# A nanobody on the helical face of a YCII-related domain

The binder covers a helical face of a YCII-related domain-containing protein from Streptomyces, along with a neighboring strand and loop.

Target sequence: MLHLLFLHYVGSEQDASPFVEGHVAYLEQHHRDGTFLVSGQTVPAAIGGAIIAHGVDRGTIEQITEQDPFVAHGVAKYTITTITPGRVHASLADVLSV

Starting nanobody, 119 residues: QVQLVESGGGLVQAGGSLRLSCAASGYTGRIIWTGWYRQAPGKERELVAGIMIRRSSTYYADSVKGRFTISRDNAKNTVYLQMNSLKPEDTAVYYCAAGVISDEQSFYWGQGTQVTVSS

Co-folded model of the target and the binder:
């Protein structure tokens, strides 16, 4: 299972500043545990961020997104799209366990 | 790794102005946020001002709104804090900070610069 996580600011982006330290630590934690494969800011910059996650079920990734300090303090929300990989480039096969 | 070096602190009379600078060096391409914290003796470190890099979305603590301005020079990888109408209660060590999307360390601090506002 791959999860596409799209982070959207609620209200204004600047309201998130007090929670940035916790947010980047949250991202670091889940990159270290292998659940988050990629994190980045959207292009164009209007929306927020995106994360590619794997290795857990849908219920677990929902709980993980609730742990983000941006979500816990009401300054952002996630939308989650879960896919079963159909085609996978050979360079990613081992990483994705496919 | 990111290194942050503050400058521009010092002694100033109440009502005066100072401009703090924070030069970022090293692997700066993944910085998503920079800001200024301050810590007065006997108090907890508090966020004073911050800027989200991509849209230049600025945040200010209520105690400094209208007096302090954060800005960034992308070409120099430098963030500034213009401090006007300084008050004795602004006396603190000011720390530059950066939030980074990284596999290693995600939040960085400068060494601090002293600001002292005499009444």
């Amino acid at each position: 299972m791959l999860h596409l996580l799209f982070l959207h600011y609620v209200g204004s982006e600047q309201d998130a500043s007090p929670f940035v330290e916790g947010h980047v630590a949250y991202l670091e934690q889940h990159h270290r545990d292998g659940t988050f494969l990629v994190s980045g800011q959207t292009v164009p910059a209007a929306i927020g961020g995106a994360i590619i996650a794997h290795g857990v079920d849908r219920g677990t990734i929902e709980q993980i997104t609730e742990q983000d300090p941006f979500v816990a303090h009401g300054v952002a929300k996630y939308t989650i799209t879960t896919i079963t990989p159909g085609r996978v480039h050979a360079s990613l096969a081992d990483v994705l366990s496919v | 790794q990111v290194q942050l070096v503050e400058s521009g602190g010092g002694l100033v009379q109440a009502g005066g102005s100072l401009r703090l600078s924070c030069a970022a060096s090293g692997y700066t391409g993944r910085i998503i946020w920079t800001g200024w914290y301050r810590q007065a003796p006997g108090k907890e470190r508090e966020l004073v001002a911050g800027i989200m890099i991509r849209r230049s979305s600025t945040y200010y603590a209520d105690s400094v709104k209208g007096r302090f301005t954060i800005s960034r020079d992308n070409a120099k990888n430098t963030v500034y804090l213009q401090m006007n109408s300084l008050k004795p209660e602004d006396t603190a060590v000011y720390y530059c900070a950066a939030g980074v999307i990284s596999d290693e360390q995600s939040f960085y601090w400068g060494q601090g610069t002293q600001v002292t506002v005499s009444s």

Numbering is sequential along each chain, not by an antibody scheme. The target's helical stretch runs from E13 to R32, and the strand and loop from S39 to A46. All structures, and all verdicts on whether binding rises, falls or holds, come from computation rather than measurement. Each variant is built on the current lead, initially the starting nanobody, and compared with it. Mutations are always in the binder.

## The helical face and its flanks

Q: What happens with M to G at position 52, G to N at 99 and S to P at 106?

A: The variant is predicted to weaken binding sharply, and no reliable pose emerges. In the lead, CDR2's M52 packs against target E13, A16 and V20, while CDR3's S106 hydrogen-bonds to target E28 and the V24 backbone. Glycine removes the packing side chain and proline cannot donate hydrogen bonds, so either could be responsible.

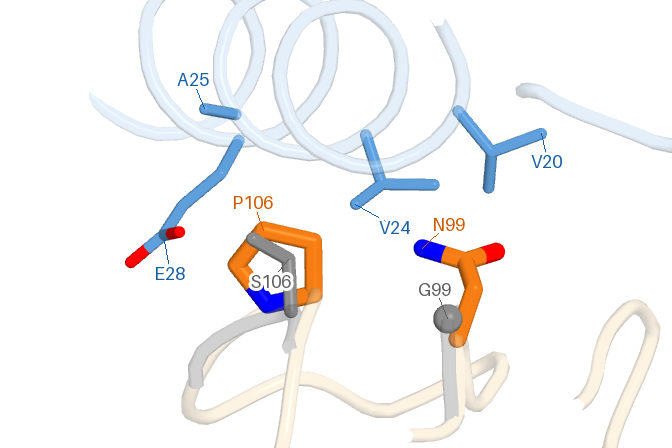
S to P at 106 and G to N at 99, overlaid on the lead's pose near target V20, V24 and E28, with old side chains gray, new ones orange and target residues blue. These views use one predicted model apiece and draw its polar contacts as dashes; the text goes by what most predictions agree on, which may be fewer bonds.

Q: How about G to I at position 99, I to L at 101 and E to T at 104?

A: This set is computed to be strongly unfavorable, with no dependable pose. All three CDR3 positions only graze the target, so lost contacts explain little. Isoleucine may crowd the space between G99 and target V20 and V24.

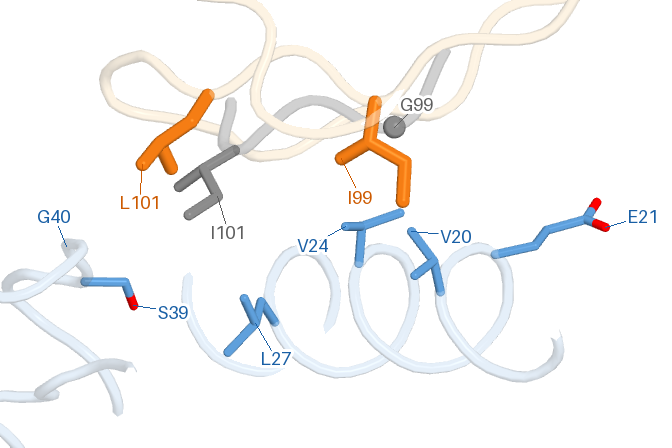
G to I at 99 and I to L at 101, overlaid on the lead's pose near target V20, V24 and L27.

Q: And R to H at position 54, Y to R at 59 and D to E at 103?

A: Predicted binding weakens greatly, and placement becomes uncertain. The lead's R54 packs on target Q41, T42 and A45 and hydrogen-bonds to the T42 backbone, which the shorter histidine may not reach. Arginine also replaces the Y59 ring lying over target Q14, S17 and P18.

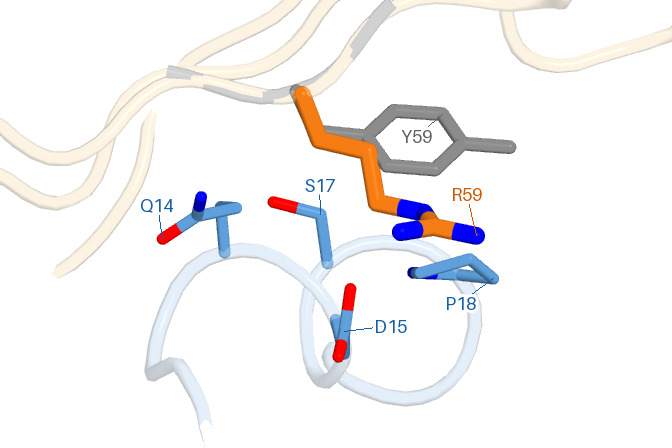
Y to R at 59, overlaid on the lead's pose near target Q14, S17 and P18.

Q: What comes of I to K at position 32 with G to L at 99?

A: The pair is computed to be highly unfavorable and yields no trustworthy pose. Lysine puts a charge where CDR1's I32 rests on target Q41, while leucine adds bulk at 99, again possibly more than fits.

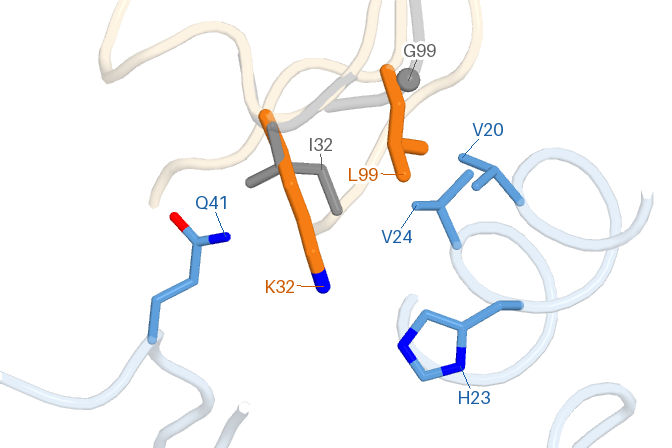
I to K at 32 and G to L at 99, overlaid on the lead's pose near target V20, V24 and Q41.

Q: What about Y to N at position 59, G to I at 99 and S to T at 102?

A: Together they are predicted to weaken binding severely, leaving the pose unresolved. Asparagine offers target P18 much less surface than a ring does. However, isoleucine at 99 is also present, so the blame cannot be assigned.

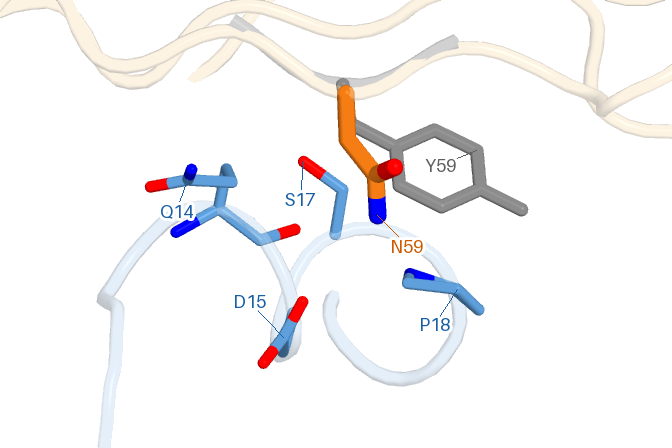
Y to N at 59, overlaid on the lead's pose near target Q14, S17 and P18.

## CDR2 and the CDR3 rim

Q: How does S to P at position 57 fare with I to N at 101?

A: The result is computed to be very unfavorable, without a credible pose. Proline removes the hydroxyl of S57, which hydrogen-bonds to target E13. Asparagine brings a polar group near the hydrophobic target L27.

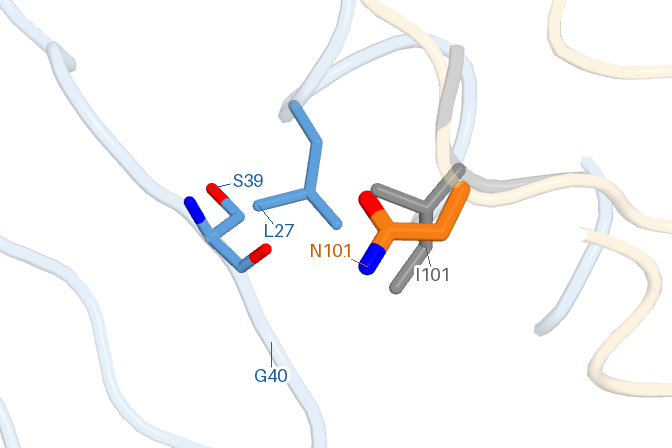
I to N at 101, overlaid on the lead's pose near target L27, S39 and G40.

Q: What follows from G to Y at position 50 and S to D at 102?

A: Binding is predicted to weaken substantially, and no clear pose forms. G50 just brushes target S17, where a tyrosine may not fit. Aspartate could also be repelled by nearby target E28.

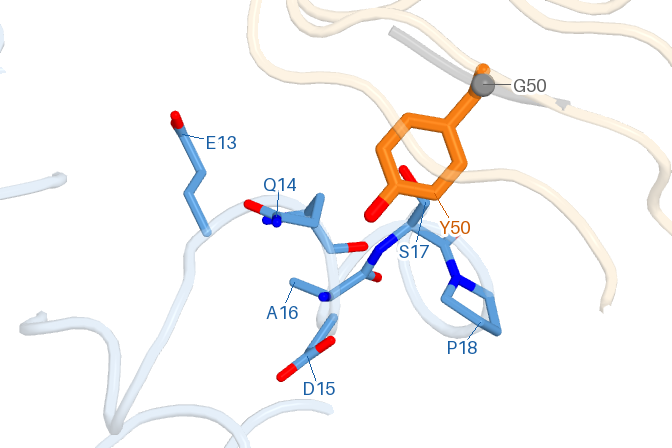
G to Y at 50, overlaid on the lead's pose near target Q14, S17 and P18.

Q: And I to A at position 32, R to Y at 54 and S to Y at 102?

A: This combination is computed to be strongly unfavorable, with uncertain docking. Both I32 and R54 pack on target Q41 in the lead. Shrinking one and making the other a rigid ring plausibly loosens that shared contact.

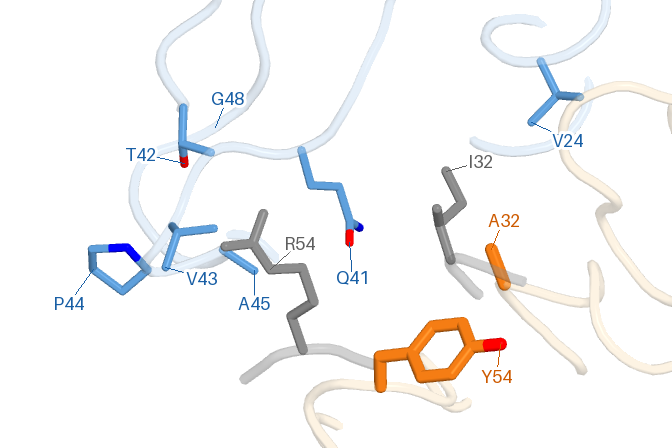
R to Y at 54 and I to A at 32, near target Q41, T42 and A45.

Q: What happens with T to R at position 58, Y to F at 59 and D to S at 103?

A: The variant is predicted to strengthen binding and becomes the current lead. F59 keeps the packing on target Q14, S17 and P18, suggesting that the tyrosine hydroxyl is dispensable. R58 only skims target Q14, as threonine did. S103 gives up aspartate's faint touch on target H31 and R32, and binder M52 loses target A16. These contacts do not explain the gain.

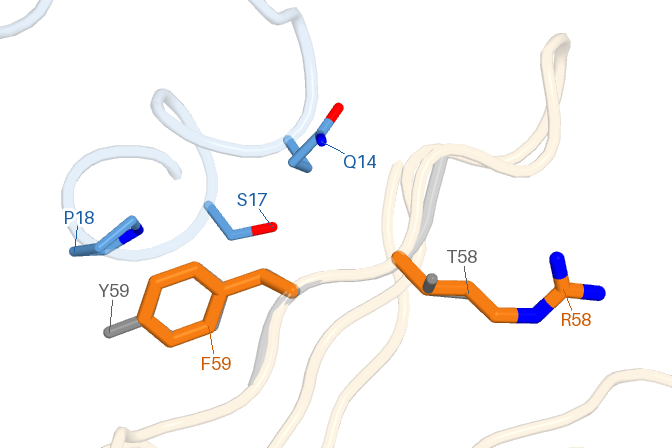
Y to F at 59 and T to R at 58, near target Q14, S17 and P18.

Q: How about S to F at position 57 with I to L at 101?

A: Predicted binding weakens markedly, and the nanobody adopts a different pose. F57 lands on target A72, H73 and G74, abandoning serine's hydrogen bond to target E13. Position 101, which in this lead packs on target L27 and S39, now only grazes the target around Q14 to P18. The ring may be too large for serine's site.

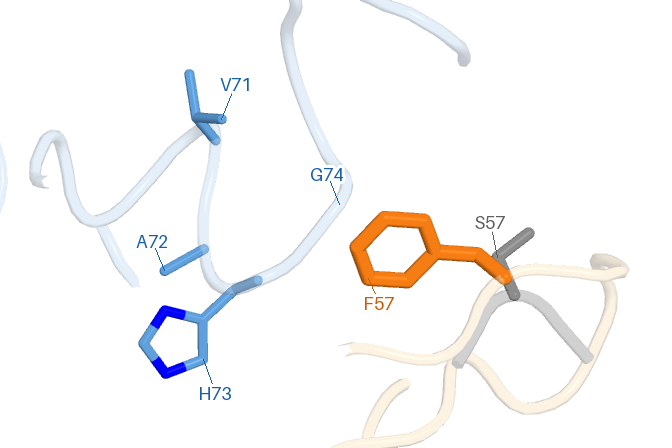
S to F at 57 near target A72, H73 and G74, with the lead overlaid on the variant's pose.

## Around target S17 and V20

Q: What comes of W to I at position 33, E to R at 104 and Q to N at 105?

A: The trio is computed to be highly unfavorable, and no convincing pose remains. W33 hydrogen-bonds to target S17 and packs on S17 and V20, whereas isoleucine lacks both the broad ring and its NH donor. The lead's E104 backbone bonds to target R32, a neighbor that arginine might repel.

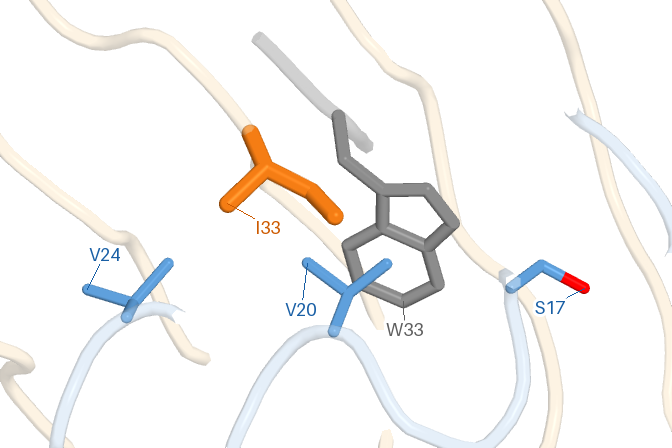
W to I at 33, near target S17, V20 and V24.

Q: And R to V at position 55 with F to I at 59?

A: These are predicted to weaken binding greatly, with no settled pose. Valine removes the positive charge of R55, which lies against target E13. Branched isoleucine probably covers target P18 less well than a flat ring.

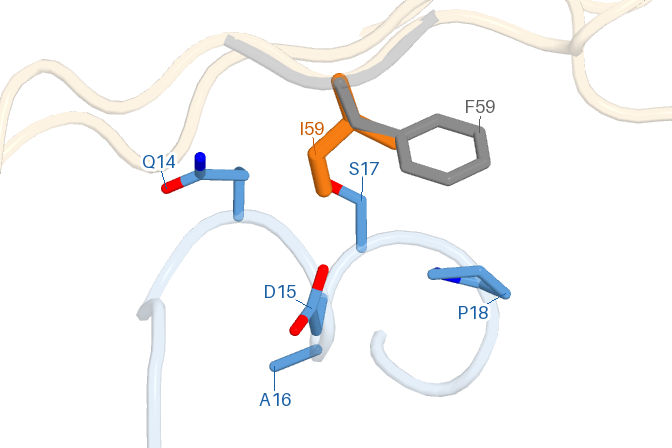
F to I at 59, overlaid on the lead's pose near target Q14, S17 and P18.

Q: What about W to R at position 33, M to Y at 52 and S to K at 102?

A: The computed effect is very unfavorable, and the pose is undetermined. In the lead, W33 and M52 both pack on target V20, which would now face more polar partners. Lysine also replaces a serine that hydrogen-bonds to the target's S39 backbone.

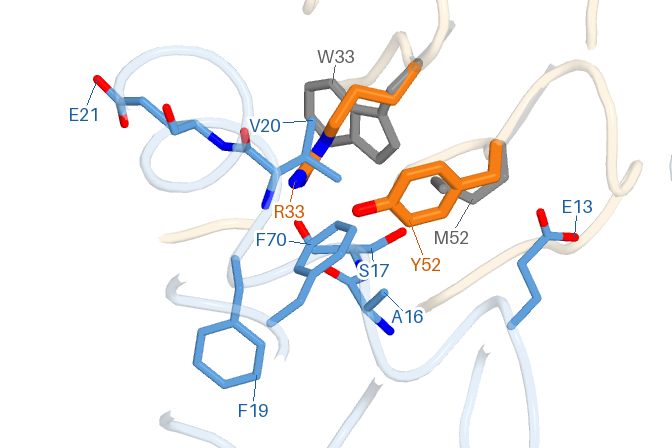
W to R at 33 and M to Y at 52, overlaid on the lead's pose near target E13, S17 and V20.

Q: How does F to L at position 59 fare with F to Y at 107?

A: Although conservative, the pair is predicted to weaken binding sharply and gives no reliable pose. Leucine removes the ring over target P18, and tyrosine adds a hydroxyl where F107 packs on target E21 and V24. Either could matter.

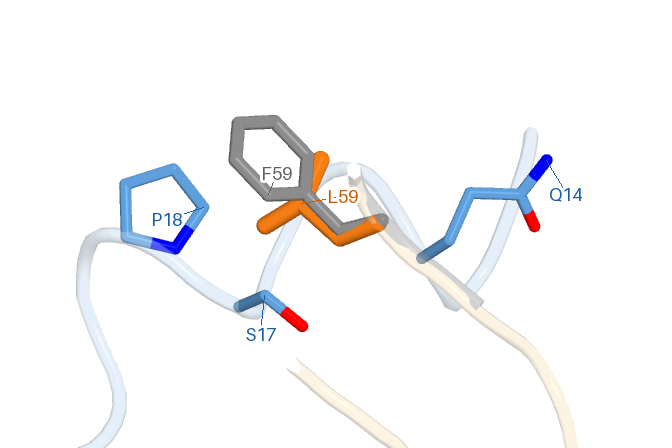
F to L at 59, overlaid on the lead's pose near target Q14, S17 and P18.

Q: What follows from M to F at position 52 and I to Y at 101?

A: This variant is computed to be favorable and takes over as the current lead. Methionine packed on target Y9, E13 and V20; phenylalanine drops Y9 but adds Q14, A16 and S17. Y101 keeps target L27 and trades S39 for G40 and Q41. Binder R55 loses target E13. Broader packing by the rings likely helps, though neither is tested alone.

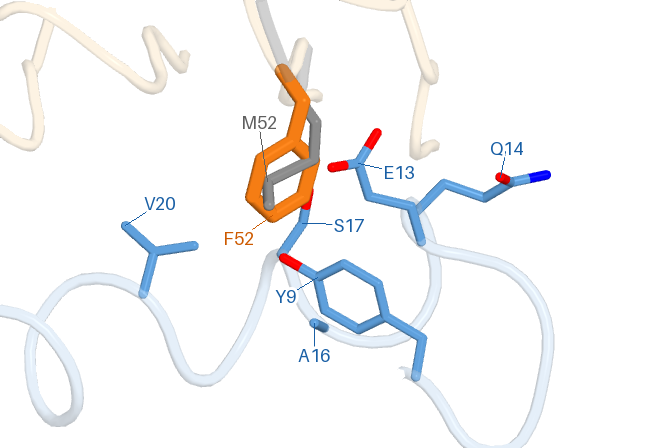
M to F at 52, near target E13, Q14, A16, S17 and V20.

Q: And F to G at position 52, R to S at 55 and F to Y at 59?

A: Binding is predicted to weaken severely, with no dependable pose. Glycine erases F52's packing along the helix, and serine may fall short of target A45, where R55 now rests. Tyrosine at 59 docks well in the starting design, making it a less likely culprit.

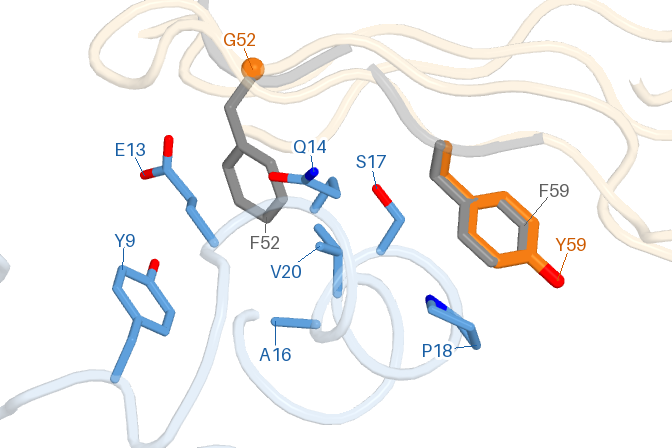
F to G at 52 and F to Y at 59, overlaid on the lead's pose near target E13, S17, P18 and V20.

## What this surface wants

The best design overall carries F52, R58, F59, Y101 and S103. It is predicted to bind far more strongly than the start, with a confidently modelled interface.

Final sequence: QVQLVESGGGLVQAGGSLRLSCAASGYTGRIIWTGWYRQAPGKERELVAGIFIRRSSRFYADSVKGRFTISRDNAKNTVYLQMNSLKPEDTAVYYCAAGVYSSEQSFYWGQGTQVTVSS

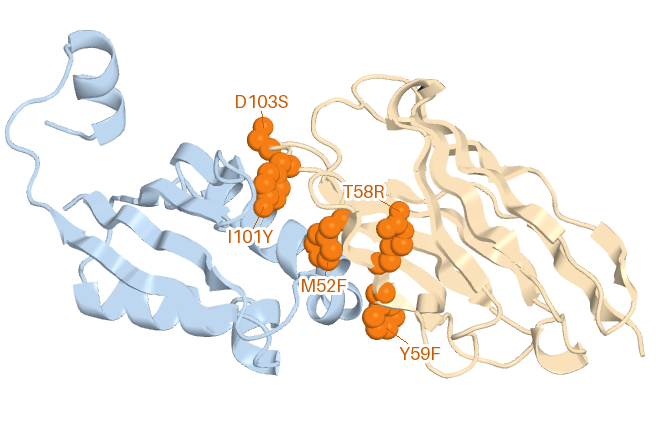
The final complex, with the target pale blue, the binder pale orange and side chains that differ from the start as orange spheres.

The predictions favor aromatic side chains across this face: binder W33 and F52 on target S17 and V20, F59 beside framework L47 on target P18, F107 on target V24, and Y101 between target L27 and Q41. Small hydroxyl residues suit the acidic flanks, with binder S57 bonding to target E13 and S106 to E28. Binder I32 packs on target Q41, while the long R54 reaches the target's T42 backbone and R55 covers A45.

Because mutations come in groups, each preference is an inference. The predictions argue against enlarging binder G50 or G99, putting glycine at 52, removing the rings at 33 or 59, and replacing the serines at 57 or 106 with proline or, at 57, a bulky ring.